Mutating an antibody Fv against an IclR-ED domain-containing protein

The target was an IclR-ED domain-containing protein from Actinomycetota.

Target sequence: MTNPQDLDGPMAAWWADMLARKTDESAWVGVLSGHNVEIVSHAWRPHDVDRVGNVSGAIPWHACALGHAIVANLNAAAQEALLAVPAHPLTGFTVTDPHALRQALAMTRDRGYAVEAQTAALGDAGLAAPVLGDSGRCVGAIGIVGATDRLLSVERQHILAHAVCATARALSPEPSEGRTTHLR

Starting heavy (HC) and light (LC) variable domains, each numbered sequentially: VH: QVQLVQSGAEVKKPGASVKVSCKASGYTFTNSTINWVRQATGQGLEWMGWMIPALDETGYAQKFQGRVTMTRNTSISTAYMELSSLRSEDTAVYYCARVVYRRGRGGSYYSDVWGQGTTVTVSS VL: QSVLTQPPSVSAAPGQKVTISCSGSSSNNGKYSVYWYQQLPGTAPKLLIYSNNKRASGIPDRFSGSKSGTSATLGITGLQTGDEADYYCGTRPYNSPFDWVFGGGTKLTVL

Computed backbone of the complex, before any changes:
Amino acid sequence: MTNPQDLDGPMAAWWADMLARKTDESAWVGVLSGHNVEIVSHAWRPHDVDRVGNVSGAIPWHACALGHAIVANLNAAAQEALLAVPAHPLTGFTVTDPHALRQALAMTRDRGYAVEAQTAALGDAGLAAPVLGDSGRCVGAIGIVGATDRLLSVERQHILAHAVCATARALSPEPSEGRTTHLR
Amino acid sequence: QVQLVQSGAEVKKPGASVKVSCKASGYTFTNSTINWVRQATGQGLEWMGWMIPALDETGYAQKFQGRVTMTRNTSISTAYMELSSLRSEDTAVYYCARVVYRRGRGGSYYSDVWGQGTTVTVSS
Amino acid sequence: QSVLTQPPSVSAAPGQKVTISCSGSSSNNGKYSVYWYQQLPGTAPKLLIYSNNKRASGIPDRFSGSKSGTSATLGITGLQTGDEADYYCGTRPYNSPFDWVFGGGTKLTVL
Repeated sequence: MTNPQDLDGPMAAWWADMLARKTDESAWVGVLSGHNVEIVSHAWRPHDVDRVGNVSGAIPWHACALGHAIVANLNAAAQEALLAVPAHPLTGFTVTDPHALRQALAMTRDRGYAVEAQTAALGDAGLAAPVLGDSGRCVGAIGIVGATDRLLSVERQHILAHAVCATARALSPEPSEGRTTHLR
Repeated sequence: QVQLVQSGAEVKKPGASVKVSCKASGYTFTNSTINWVRQATGQGLEWMGWMIPALDETGYAQKFQGRVTMTRNTSISTAYMELSSLRSEDTAVYYCARVVYRRGRGGSYYSDVWGQGTTVTVSS
Repeated sequence: QSVLTQPPSVSAAPGQKVTISCSGSSSNNGKYSVYWYQQLPGTAPKLLIYSNNKRASGIPDRFSGSKSGTSATLGITGLQTGDEADYYCGTRPYNSPFDWVFGGGTKLTVL
């Protein structure tokens, strides 16, 4: 099965590297697989070596900014199907209540990016934005993970969020201007 | 209507600098990258570099590294290209072009809308 | 660096078909998308074909593109005098979205 967005390909890797260099934070590209976010590309910064979670692992969607960014941009039926499965805490900060998760998803959609603090690992925070495919549907997310006091400081959060959102838009193709060739 | 409107023709002496502007309209300026390309009289297209307005990031062709600076002002949707230490062989038409991303097999970025061009003449 | 080779000129009569080739070096490895631009005298380049074989908005269907391996072809049928122009192919390195290479251009004369 071929990934139409090719988020595990060289374009996503190039943008992850650009985002990591621009923000000086580790950058991650993920897709939703069942109830977990699968990391398909990663660019890290050396100062994060002791603070970065499992790079190759699957992360429950509710416990990371990438997951919130993806799920907030799914249709209501898909969101409710995911919320119907019990969410397990990874830390004392993990949001597990379905009502609280639904509110977090609504806020993420309104804001245009996801914010998480310490939900997967203590001391870490994440900012992530959805990547849209040709149809306008969400196909994944790109984001950064780093120390909470670096990412979520009053001085930096909006600057970092702007870079994350701009990168996600660059990975999201514009609708085709040319004629479709179907039915011809 | 997407449009890129460039500044007017320039005449410069060797050793001077030139700064060409490129004003965008009809789309969100920060959603696209700008390429800069030049063309000497009777010659082909020569890529100079790219500028990502949203991130204020650039990449330059190796030939121009150290002589070119690409900048932007997002509040007026304008990109700039400055070329320093001008020589007679820098006499050319300079173009800005909007880069778009289209999905498909292999996925690609390419320039779909070009400015009208800015003639720069370098003469003693 | 990669080099894209085009014939310097081609010619054909009105109403006929012409093709313009674009050949890459082995460093392109055949995976890069190819683009075609038309440049009418005294004007900026205009995108004709993107992603090897897709026409840009407003381009008539008598313009077509194809790619096989490291070789790409622009085809123009029903040739008109207004098609007289320079034609450029372009591509990018495999791992870079914006670092661009252009062919040397092909002058089309309609006789």

Nothing here was measured; all structures and outcomes came from computational prediction.

1. LC S57A left computed binding essentially unchanged. Ser57, in CDR-L2, had no stable contact with the target, and neither did the alanine that replaced it. The pose shifted, but removing a hydroxyl that had no partner on the target appeared to cost nothing. The starting design remained the reference, the best design so far and the one on which the next mutation was made.

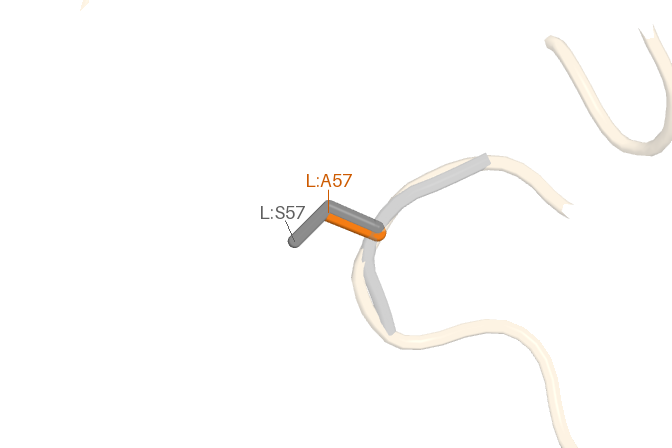
LC S57A, with the old side chain in gray and the new one in orange; target residues, blue in other close-ups, are too distant to be drawn. Throughout, dashed lines are the polar contacts of just the one model drawn; the discussion ignores those that don't recur across predictions.

2. HC Y109L gave a far poorer predicted binder. In the reference, this CDR-H3 tyrosine rested against target Met11 and hydrogen-bonded to target Trp15 and the backbone of Ala170. Leucine is hydrophobic but shorter, with neither a ring nor a hydroxyl. The mutant could not be placed reliably on the target, so the likely importance of those features was inferred from the old contacts alone.

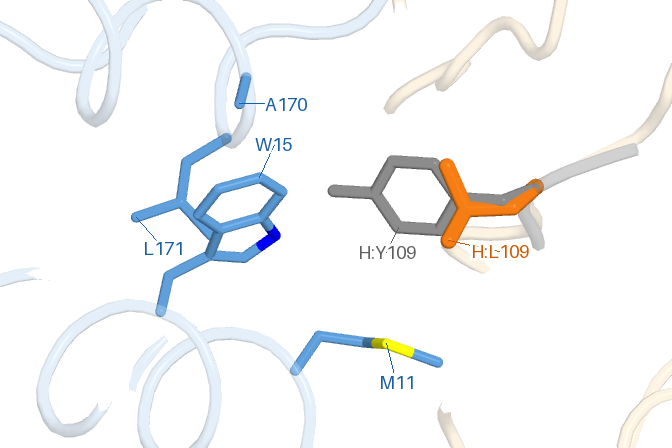
HC Y109L, shown with target Met11, Trp15, Ala170 and Leu171.

3. With HC E57Y, computed binding went down. Glu57, in CDR-H2, lay against target Met18 and Lys22 and formed a salt bridge with the lysine. Tyrosine kept the Met18 contact and reached target Arg21, but a neutral side chain cannot form an ion pair. An aromatic ring seemed a poor exchange for a negative charge beside this basic stretch of helix, and the glutamate stayed.

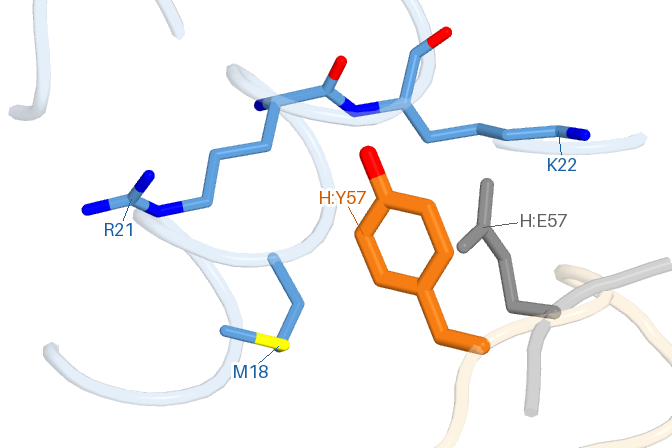
HC E57Y beside target Met18, Arg21 and Lys22.

4. LC P97G sent computed binding sharply down. The CDR-L3 proline had nestled against target Met11 and Trp14, whereas the glycine design had no dependable pose. Proline supplies a small nonpolar ring and restricts the backbone; glycine has no side chain and allows much more motion. Lost packing, a looser loop or both could have been responsible.

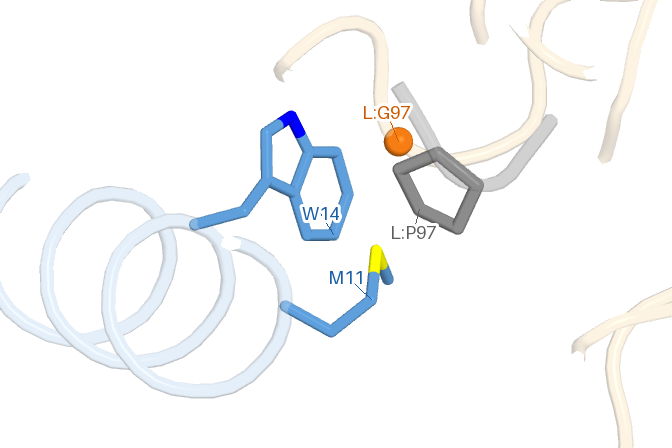
LC P97G with target Met11 and Trp14.

5. LC Y94F made little difference to predicted binding. Tyr94, also in CDR-L3, touched target Pro10. With the hydroxyl removed, the pose moved and phenylalanine held no consistent contact with the target. The Pro10 contact was therefore probably dispensable, a reminder that a residue can sit at an interface without contributing much. The mutation was not adopted.

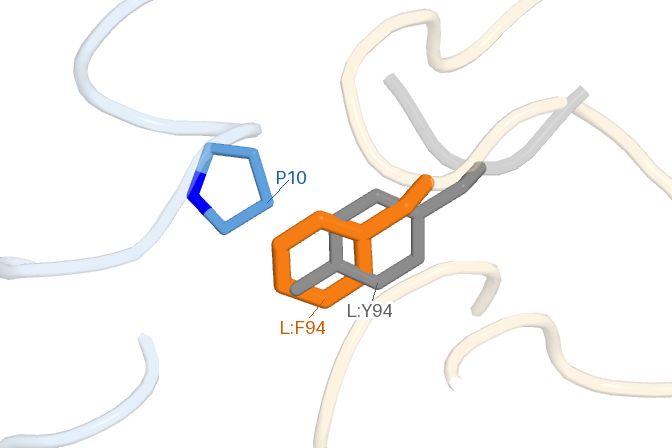
LC Y94F near target Pro10.

6. The LC N29D design was about as good a predicted binder as the reference. Neither asparagine nor aspartate at this CDR-L1 position engaged the target steadily. The exchange preserved shape while adding a negative charge, which apparently had nothing on the target to attract or repel. The reference stood.

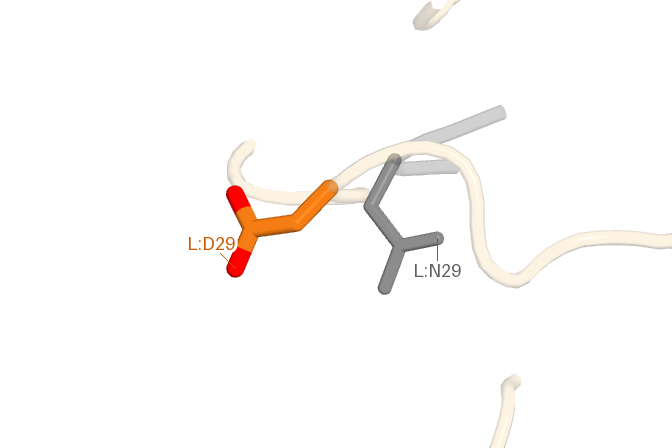
LC N29D, with no target residue near enough to be drawn.

7. Computed binding fell steeply with HC E57P. Where glutamate had met target Met18 and paired with Lys22, proline left the complex without a trustworthy arrangement. Like the tyrosine in design 3, it removed the charge, but it also eliminated a backbone NH and constrained the chain. Distortion of CDR-H2 may explain why this loss was the larger one.

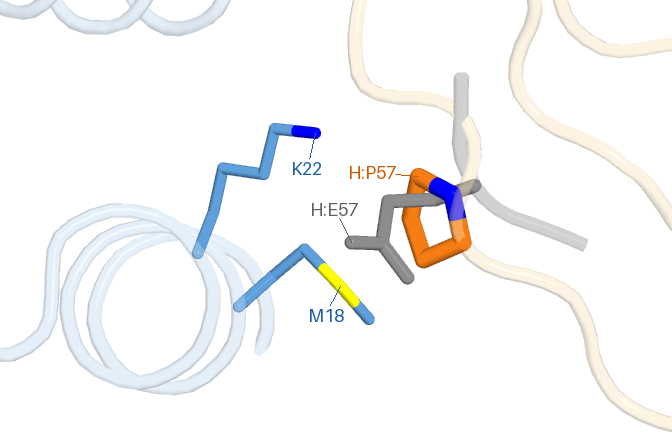
HC E57P alongside target Met18 and Lys22.

8. HC Y101Q held computed binding about level. Tyr101, in CDR-H3, leaned on target Leu171 and Pro173. In a shifted pose, glutamine kept Pro173, gave up Leu171 and made a backbone-to-backbone hydrogen bond with target Glu174. Elsewhere, LC Tyr50 gained a hydrogen bond to the backbone of target Gly178, while HC Glu57 lost its salt bridge to target Lys22. Gains and losses may have cancelled, and the reference kept its tyrosine.

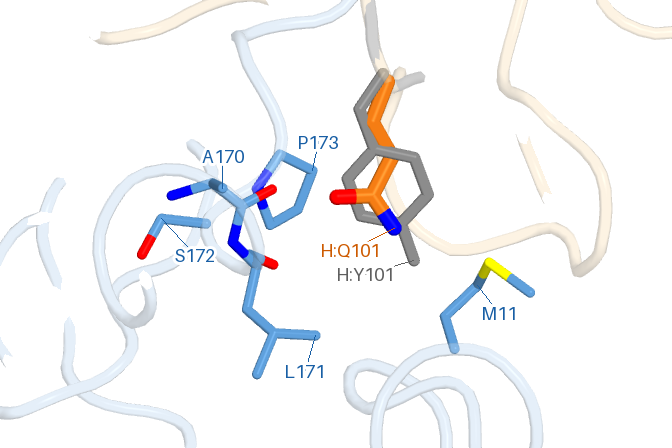
HC Y101Q among target Met11, Ala170, Leu171, Ser172 and Pro173.

9. LC F98I produced a much poorer predicted binder. Phe98, in CDR-L3, packed against the neighboring target tryptophans Trp14 and Trp15. The pose changed, and isoleucine reached only Trp14. Both side chains are hydrophobic, so shape was the likelier issue: a broad, flat ring could span the tryptophans, while a shorter, branched chain apparently could not.

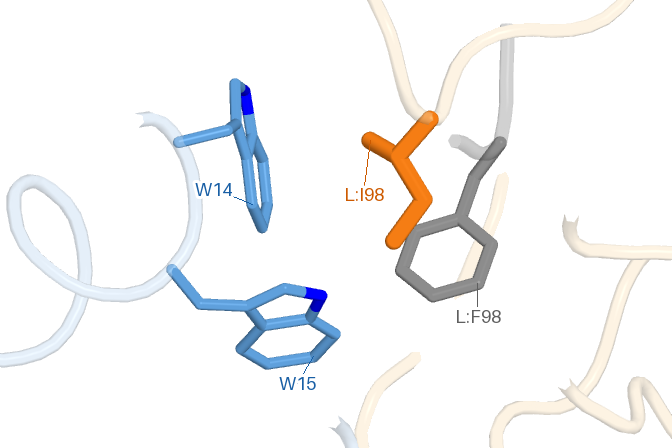
LC F98I with target Trp14 and Trp15.

10. With HC Y109M, computed binding dropped a long way. No reliable pose emerged to show what replaced the tyrosine's contacts with target Met11, Trp15 and Ala170. Methionine is longer and more flexible than the leucine of design 2, yet it too lacks the ring and hydroxyl. Together, these designs suggested that nonpolar bulk was insufficient here, although they did not separate aromatic packing from hydrogen bonding.

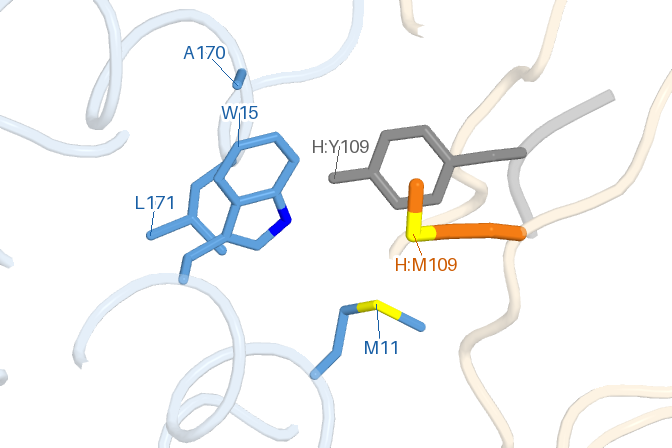
HC Y109M, drawn with target Met11, Trp15, Ala170 and Leu171.

11. HC D112Y made the Fv a poorer predicted binder. Neither residue at this CDR-H3 position had a lasting target contact, but the pose moved. HC Arg98 gained a salt bridge to target Glu174, while HC Tyr101 parted from target Leu171, and HC Tyr109 lost its packing with target Met11 and its hydrogen bond to Trp15. The aspartate may have helped to hold the loop in shape, supporting the interface indirectly, and it was retained.

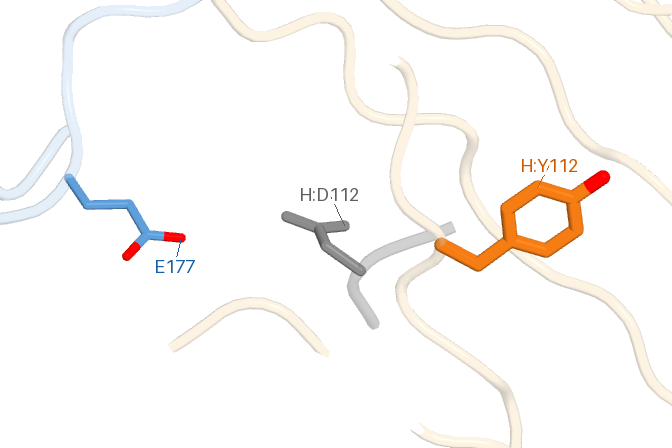
HC D112Y and target Glu177.

12. HC R103Y brought computed binding far down. Arg103, in CDR-H3, hydrogen-bonded to the side chain and backbone of target Gln5 and lay along Gln5, Asp134 and Pro173. The tyrosine design could not be positioned with confidence. Arginine's flexible reach and charged, hydrogen-donating tip plausibly suited this largely polar patch better than a rigid, neutral ring.

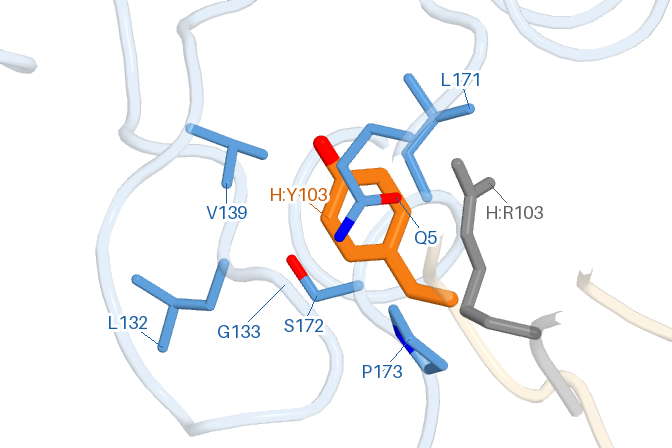
HC R103Y with nearby target residues, including Gln5, Leu132, Gly133 and Pro173.

13. The LC F98A design was a far poorer predicted binder than the reference. Only a methyl group remained where the ring had met target Trp14 and Trp15, and no convincing pose was found. This agreed with design 9: both smaller, nonaromatic replacements fared badly, probably because neither could cover the tryptophan surface.

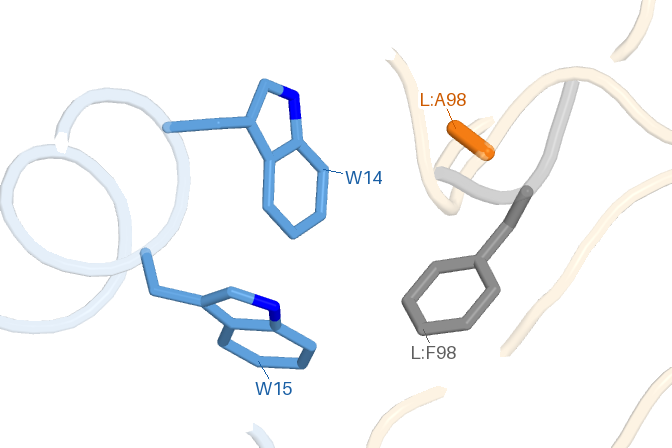
LC F98A beside target Trp14 and Trp15.

14. Computed binding hardly moved with LC N95W. Asn95, in CDR-L3, only grazed target Trp14, and the much larger tryptophan did no more. Added aromatic surface generally helps only when it is buried against a partner, and this position seemed poorly placed for that. The starting design was still the reference.

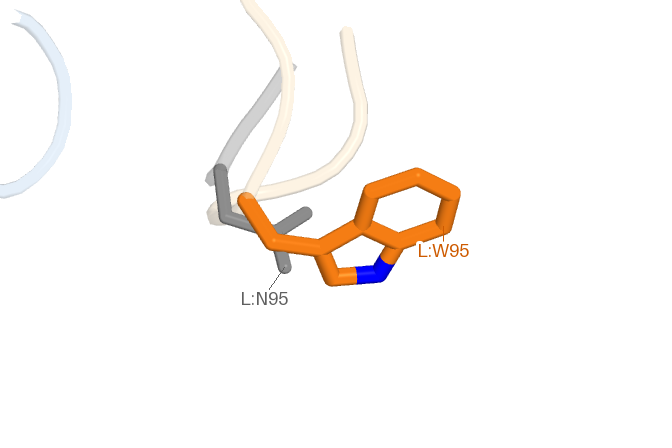
LC N95W, with no target residue within drawing distance.

15. With HC Y101K, computed binding went up. Lysine preserved the tyrosine's packing against target Leu171 and Pro173, added Ser172, and formed a backbone-to-backbone hydrogen bond with Glu174. As the pose shifted, the backbone of HC Gly104 hydrogen-bonded to target Asp134, and HC Leu55 settled against target Lys22. HC Glu57 gave up its packing and salt bridge with Lys22 and paired with target Arg21 instead. Glutamine had also made the Glu174 bond, without net benefit, so that bond alone was an unlikely explanation. Lysine's longer aliphatic stem may have allowed it while keeping Leu171 in reach, and the rearranged contacts may also have helped. This design became the reference.

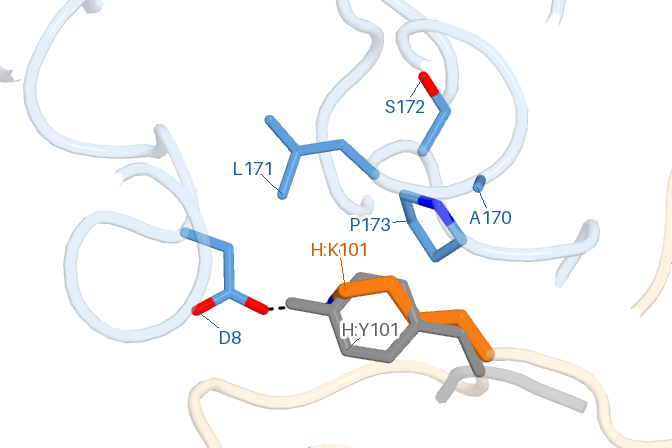
HC Y101K among target Asp8, Ala170, Leu171, Ser172 and Pro173.

16. HC N31H, made on the new reference, gave a better predicted binder. Asn31, in CDR-H1, had packed against target Arg169 and hydrogen-bonded to it; histidine kept only the packing. An imidazole ring can stack against arginine's flat guanidinium group, but the contacts themselves did not explain the gain. The mutation was carried forward with HC Y101K as the reference.

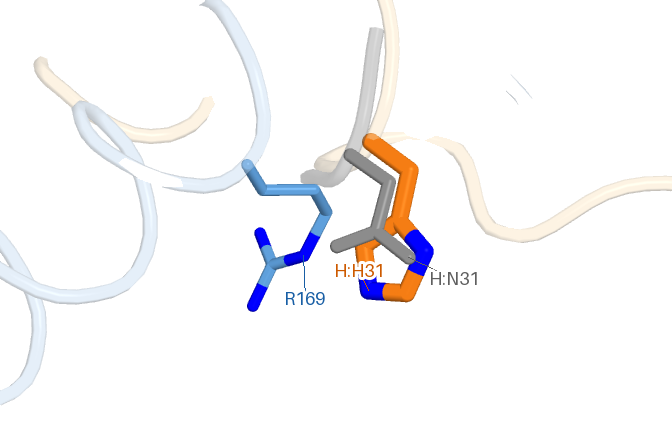
HC N31H next to target Arg169.

17. HC I52Y lowered computed binding. In the reference, this CDR-H2 isoleucine fitted against target Trp14, Trp15 and Met18. Tyrosine kept only Trp15 of these, reaching instead to target Ala166 and Ala170 and hydrogen-bonding to the Ala166 backbone. Nearby, HC Trp50 lost target Met18, HC Leu55 traded target Lys22 for Met18 and Ala166, and HC Glu57 regained its salt bridge to Lys22. The new contacts apparently did not repay the disruption of a compact hydrophobic cluster, and the mutation was dropped.

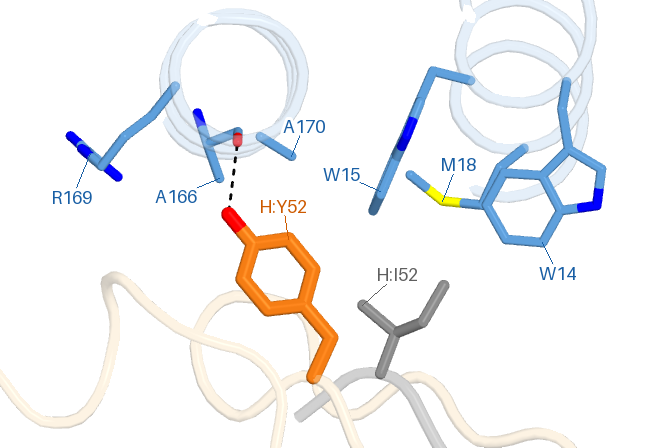
HC I52Y with target Trp14, Trp15, Met18, Ala166, Arg169 and Ala170.

The best design overall was design 16, carrying HC N31H + Y101K. It was a far better predicted binder than the starting Fv, and its interface was modelled with confidence.

Final sequences: VH: QVQLVQSGAEVKKPGASVKVSCKASGYTFTHSTINWVRQATGQGLEWMGWMIPALDETGYAQKFQGRVTMTRNTSISTAYMELSSLRSEDTAVYYCARVVKRRGRGGSYYSDVWGQGTTVTVSS VL: QSVLTQPPSVSAAPGQKVTISCSGSSSNNGKYSVYWYQQLPGTAPKLLIYSNNKRASGIPDRFSGSKSGTSATLGITGLQTGDEADYYCGTRPYNSPFDWVFGGGTKLTVL

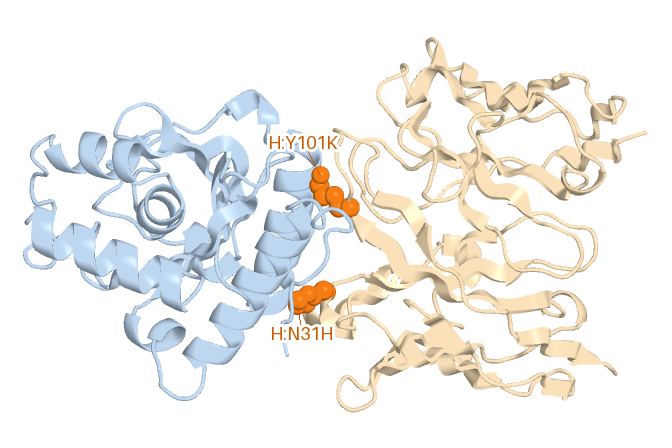
The whole final complex, with the target in pale blue, the binder in pale orange and the HC N31H + Y101K side chains as orange spheres.

Against this target, the predictions favored a closely fitted nonpolar surface over the helix bearing Met11, Trp14, Trp15 and Met18. That meant proline at LC 97, an aromatic ring at LC 98, compact isoleucine at HC 52 alongside the untested HC Trp50, and a tyrosine at HC 109 able both to pack and to hydrogen-bond.

Around that core, they favored an acidic side chain at HC 57 facing target Arg21 and Lys22, and arginine at HC 103 near target Asp134. The predicted gains also came from this rim: a long, flexible lysine at HC 101 along target Leu171 to Glu174, and histidine at HC 31 against target Arg169.

The predictions argued against shrinking LC Pro97 or Phe98, making HC Tyr109 aliphatic, enlarging HC Ile52 to tyrosine, or putting tyrosine or proline at HC 57. Tyrosine was also disfavored at HC 103 and at HC 112, even though the latter had no steady target contact. The mutations tried at LC 29, 57, 94 and 95 were tolerated but offered no predicted advantage.